# Nanobody swaps against an Acidovorax HNH domain-containing protein

The target was an HNH domain-containing protein from an unclassified Acidovorax.

Target sequence: MKKLASLRRKAFQAQNCRCFYCQLPMWDGDGEAEFVERYHLTVALARLLRATAEHLEARQDGGRDTAANIAAACFHCNSMRHKGRPRAAPSPVQYRNRVQARIAAGKWHPAIKHLQKADQAGIVS

Starting nanobody, numbered sequentially along the chain: QVQLVESGGGLVQAGGSLRLSCAASGFTLSEIDNYWYRQAPGKEREWVAAIWGYPSRTEYADSVKGRFTISRDNAKNTVYLQMNSLKPEDTAVYYCYVFFLRKYWGQGTQVTVSA

Folding the sequences together gives this model.
């Protein structure tokens, strides 16, 4: 339990606080209030950007809690990867490419436009 | 401001090689994922190759695997696509792409492969 949270935090930092899949900013730990204020988000949207521990190889497939197997992914991307098909989830490589293709088509993460609006106001830069 | 500028396109015979470059300003390419896409006339833009910011890893579409190599020169903030064993079906406008809060596309560079 503490090991997984430590691995998530390590991955989060190595990823420059950005989601393994969508590359949007995330928050971890006690950072919700600061994140909400910084990006002018609702709490609901900010919670989609909470960092979660993402097993690159699922536990049911023999994946372990190791630094090599744990990435930090936002709650939205983690949930959508496993939505409706836990045993048929795409590989992390396939999913990262899929998420980026959907972003390129304007069809991903509910928080994107809100984060972009905060960036235009000079708040995030 | 962010800019991506592609170069290196041209006309080449089948079996030949080209190296595309994508020079970036306004952010550090080594920290984010970098992509090459291409679009042939009358077709949708398609993914060709990716190089990740973290972890360091390259990925390729099946149609180009073994023939194309994506790489990055961090000192020059530039991503490359080395294209070998080119085929007429590789003819397209090639785009570099990054997503960092916003979608950033280069202007594209034309690659034409003659039979």

However plausible they seem, all the structures and binding effects here were computed rather than measured.

## CDR3 and the neighboring CDR1 loop

Design 1 made the swap F100D in CDR3, where phenylalanine had rested against target R18. Given this swap, the model expected greatly diminished binding, and it found no reliable pose. Aspartate could in principle pair with arginine, but losing the nonpolar surface probably mattered more.

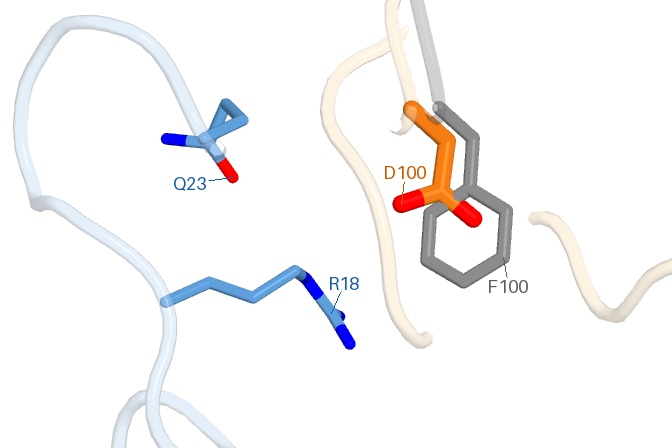
F100D overlaid on the earlier pose near target R18 and Q23, with the old side chain gray, the new one orange and target residues blue. In every panel, a dashed line is a polar contact in that particular model; the discussion ignores those that don't recur across predictions.

Design 2 tried Y97L, removing a CDR3 tyrosine that lay against target A104. It was predicted to be a large regression from the working design, still the starting sequence. The complex had no trustworthy arrangement. Leucine is hydrophobic, but may lack the reach or flat face needed to cover the alanine.

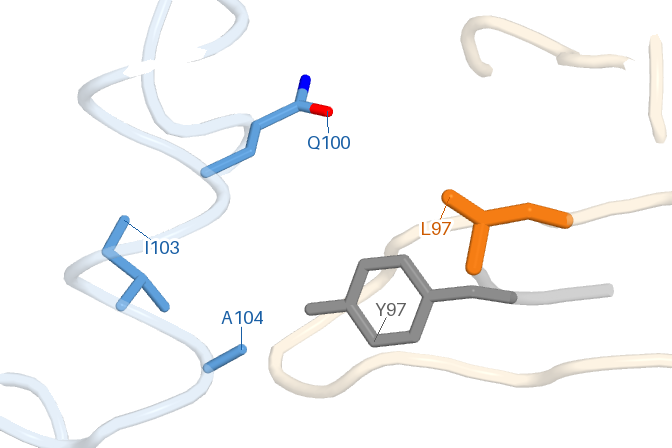
Y97L beside target Q100, I103 and A104.

Design 3 replaced the same tyrosine over target A104 with serine, Y97S. Our calculations indicated that this strongly disfavored complex formation. Again the placement was uncertain. Serine offers a hydroxyl and leucine some bulk, so the ring that both lack was plausibly the useful feature.

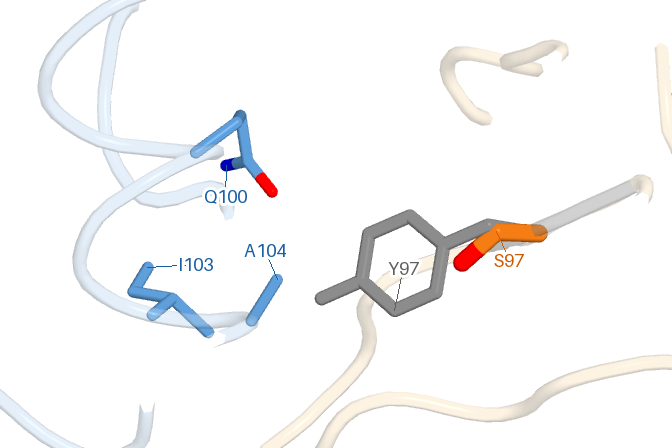
Y97S overlaid on the earlier pose beside target Q100, I103 and A104.

Design 4 concerned I32E in CDR1, whose isoleucine only grazed target R18. The swap badly hurt predicted binding and left no dependable pose. So faint a contact does not explain the loss, though the isoleucine may have supported the loop's shape.

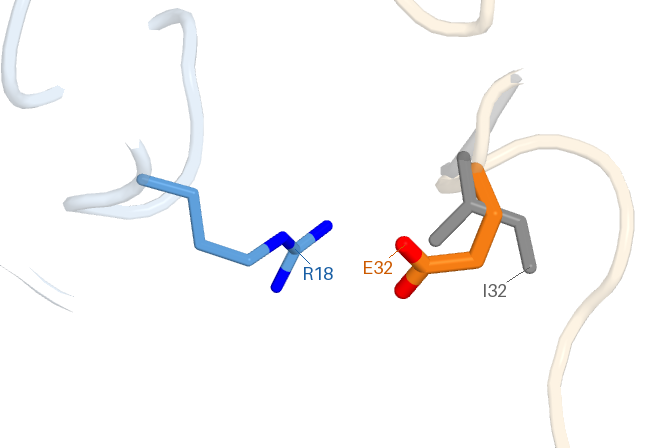
I32E overlaid on the earlier pose near target R18.

Design 5 introduced L101I in CDR3. The leucine had nestled against target P25, L115 and D119, with its backbone hydrogen-bonded to target Q116. Set against the working design, the prediction came out better. Isoleucine kept all of this and also packed against Q116, suggesting that its earlier branch point suited the patch. L101I was carried forward.

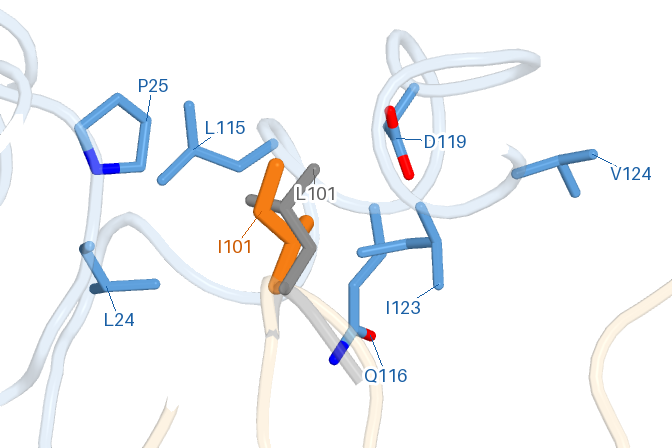
L101I among target P25, L115, Q116 and D119.

## CDR1 and CDR2 around target R96 and F20

Design 6 made the swap D33L, removing a CDR1 aspartate that formed a salt bridge with target R96. With leucine there, the model expected much weaker binding and could not settle on a pose. The likely cause was that the arginine had lost its charge partner.

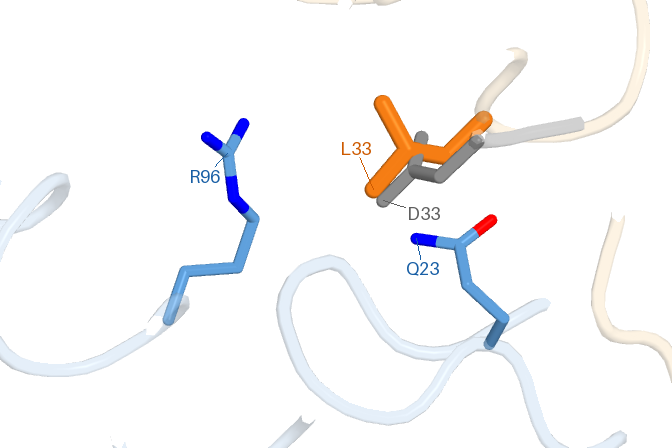
D33L near target Q23 and R96.

Design 7 combined E31R in CDR1 with W52Y and E59N in CDR2. The backbone of E31 had hydrogen-bonded to target R18, W52 had lain against target V93 and R96, and E59 had also met V93. The combination was a predicted step back from the working design.

The new R31 merely brushed target A14 and N16. Y52 stayed on R96 and hydrogen-bonded to target N97 but left V93, which N59 still touched. Elsewhere, binder R57 lost V93 and binder R102 gained target Q120. Thinner coverage of the valine may have contributed, but no single swap could be blamed.

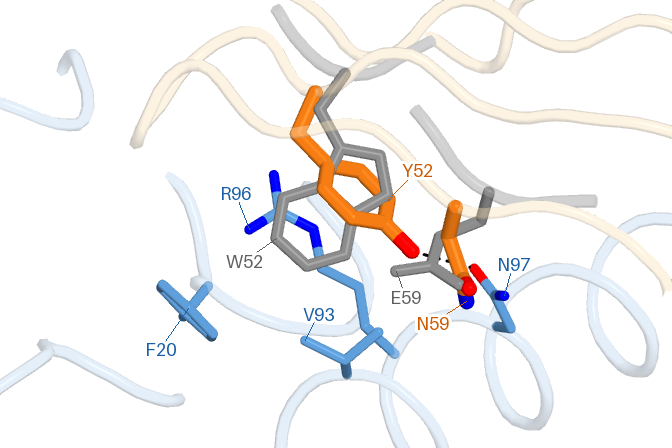
W52Y and E59N near target F20, V93, R96 and N97.

Design 8 tested P55R, replacing a CDR2 proline that sat against target F20. The calculations weighed heavily against complex formation and gave no credible pose. A long, charged side chain is probably a poor substitute for a compact ring that both meets the phenylalanine and stiffens the loop.

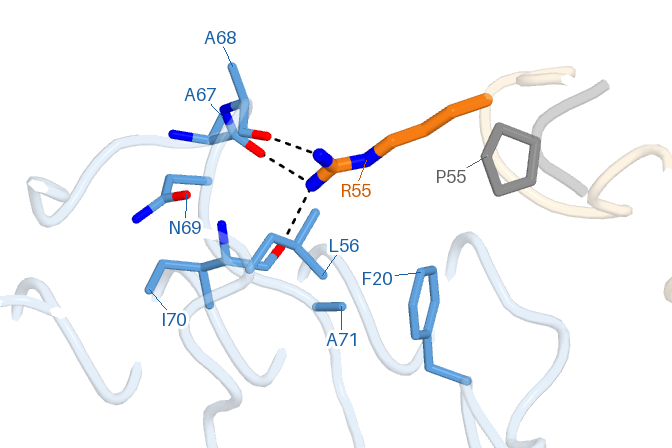
P55R with target F20 and the stretch from A67 to A71.

## Hydrophobic contacts and the edges of the site

Design 9 turned to F99R in CDR3, where phenylalanine had packed against target L24 and I103. Predicted binding suffered severely, and the nanobody had no well-defined placement. Putting a charge between these aliphatic side chains would presumably cost hydration with little in return.

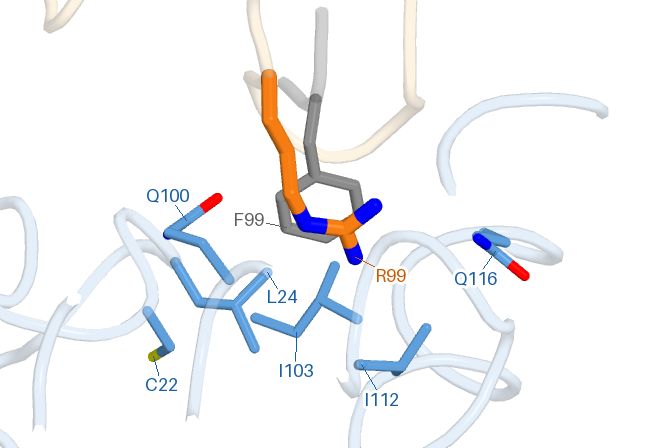
F99R among target C22, L24, Q100 and I103.

Design 10 brought together F27I, E31R and E59N. In CDR1, F27 had made no lasting target contact and E31 had hydrogen-bonded through its backbone to target R18, while E59 in CDR2 had touched target V93. Compared with the working design, the modelled result was better, and all three swaps were kept.

I27 also had no lasting contact, R31 preserved the backbone bond, and N59 only skimmed target V93 and N97. Binder R57 again lost V93. These contacts do not explain the gain. Design 7 shared E31R and E59N, so the difference could reflect adding F27I, keeping W52, or both.

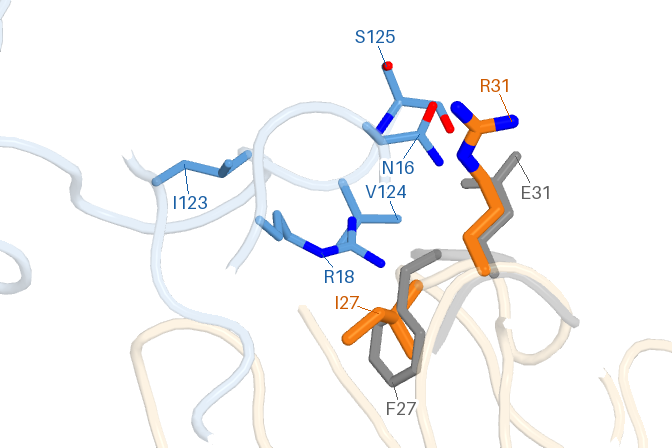
E31R and F27I with target N16, R18 and I123 to S125.

Design 11 put tyrosine in place of the proline against target F20, P55Y. Given this swap, the model expected sharply reduced binding, with no convincing pose. An aromatic replacement thus fared poorly, as the charged one had, which suggested that the site depends on proline's small size or backbone constraint.

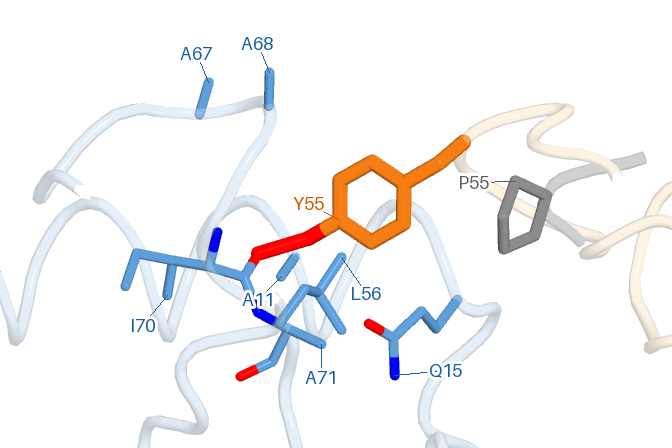
P55Y near target A11, Q15, L56 and I70.

Design 12 tried F100L at the CDR3 phenylalanine resting on target R18. The prediction showed essentially no change, and the working design kept F100. Leucine maintained the R18 contact. Read alongside F100D, this implied that the position needs nonpolar bulk, though not necessarily a ring.

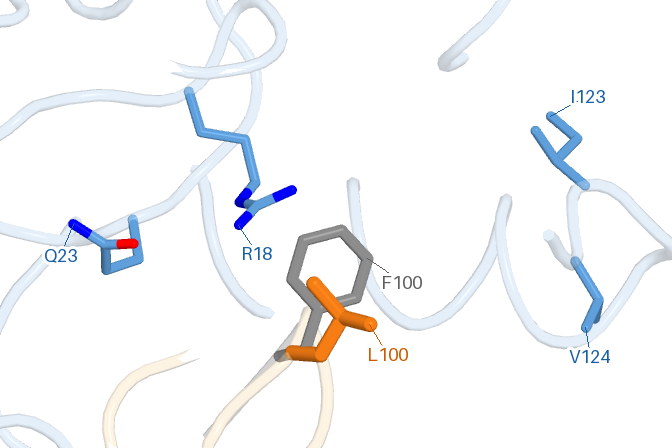
F100L near target R18, Q23, I123 and V124.

Design 13 made the swap K103N in CDR3. The lysine had leaned on target A104 and hydrogen-bonded to its backbone. Our calculations indicated that the swap favored complex formation, and it joined the working design. Asparagine gave up the A104 contacts and bonded to the backbone of target I103 instead. A short amide may suit the exposed backbone at this helix end, with less flexibility to lose than lysine.

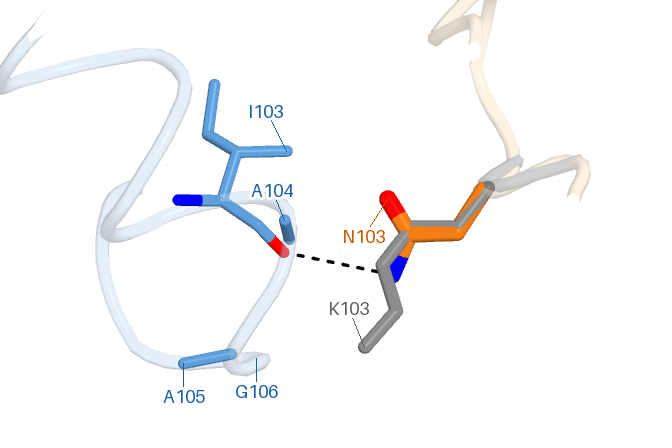
K103N beside target I103, A104, A105 and G106.

## The CDR1 and CDR2 face over target R96

Design 14 revisited D33L in the updated working design, where the aspartate still formed its salt bridge with target R96. The swap did great harm to predicted binding.

This time a pose emerged, with L33 against target Q23, R96 and Q100. Binder Y35 gained packing and a hydrogen bond with target N97, and binder N59 bonded to R96. However, binder W52 lost target V93, and binder Y54 lost both target Q15 and its backbone bond to R96. The new contacts apparently could not replace the charge pair and the CDR2 arrangement around it.

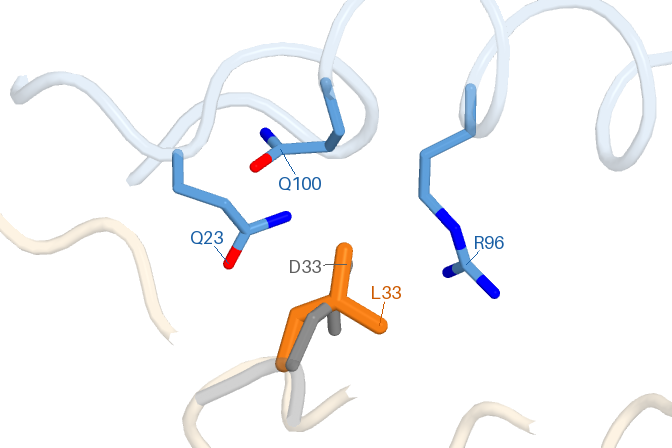
D33L among target Q23, R96 and Q100.

Design 15 tested Y54L in CDR2. The tyrosine had covered target A14 and Q15 while its backbone hydrogen-bonded to target R96. Against the working design, the computed result was worse. Leucine retained the backbone bond but lost the side-chain packing, so the broad ring probably made a contribution of its own.

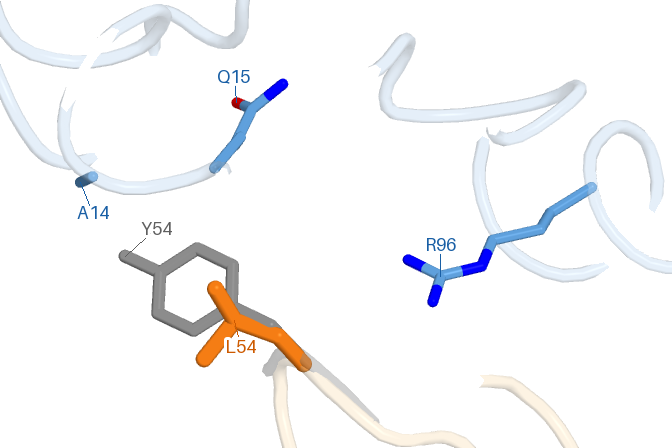
Y54L near target A14, Q15 and R96.

Design 16 combined W52Y and G53V in CDR2 with Y97F in CDR3. W52 had rested on target V93 and R96, G53 had just reached R96, and Y97 had lain against target A104. Given these swaps, the model expected far weaker binding.

As in design 7, Y52 kept R96 and bonded to target N97 but left V93. V53 grazed target N16, and F97 stayed on A104. Lost tryptophan packing or strain from replacing glycine could be responsible, but the effects, including that of Y97F, were not separated.

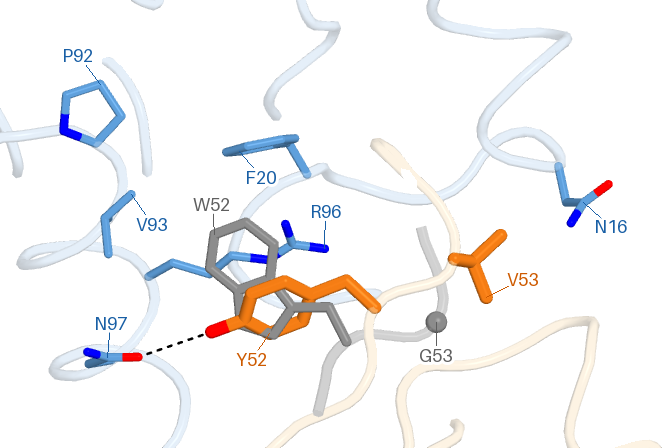
W52Y and G53V near target N16, V93, R96 and N97.

## The resulting nanobody

Design 13 was the best overall, carrying F27I, E31R, E59N, L101I and K103N. It was predicted to bind far better than the start, although confidence in its modelled interface was only moderate.

Final sequence: QVQLVESGGGLVQAGGSLRLSCAASGITLSRIDNYWYRQAPGKEREWVAAIWGYPSRTNYADSVKGRFTISRDNAKNTVYLQMNSLKPEDTAVYYCYVFFIRNYWGQGTQVTVSA

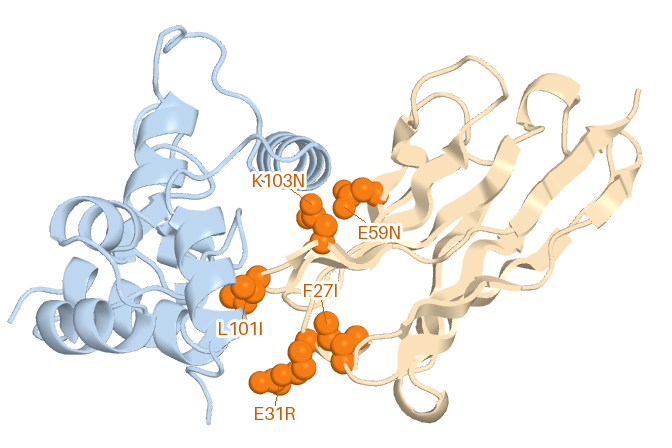
The whole final complex, with the target pale blue, the binder pale orange and side chains that differ from the start shown as orange spheres.

## What the target wants from a binder

Around target R96, the predictions favored aspartate at binder position 33 for the salt bridge, tyrosine at 54 to cover target A14 and Q15, and proline at 55 against target F20. Tryptophan at 52 spanned target V93 and R96, though it was only ever replaced alongside other swaps.

In CDR3, they favored tyrosine at 97 over target A104, phenylalanine at 99 against target L24 and I103, and phenylalanine or leucine at 100 on target R18. Isoleucine at 101 suited the patch around target P25, L115 and Q116, and asparagine at 103 suited the backbone of target I103. Binder R102, salt-bridged to target D119, and the framework contacts of binder W47 and W105 were present but untested. The swaps at binder positions 27, 31 and 59 were supported only as a set.

The predictions argued against putting charge in place of binder I32, F99 or F100, trading the rings at 54 and 97 for smaller side chains, enlarging the proline at 55, or exchanging the D33 salt bridge for hydrophobic contact.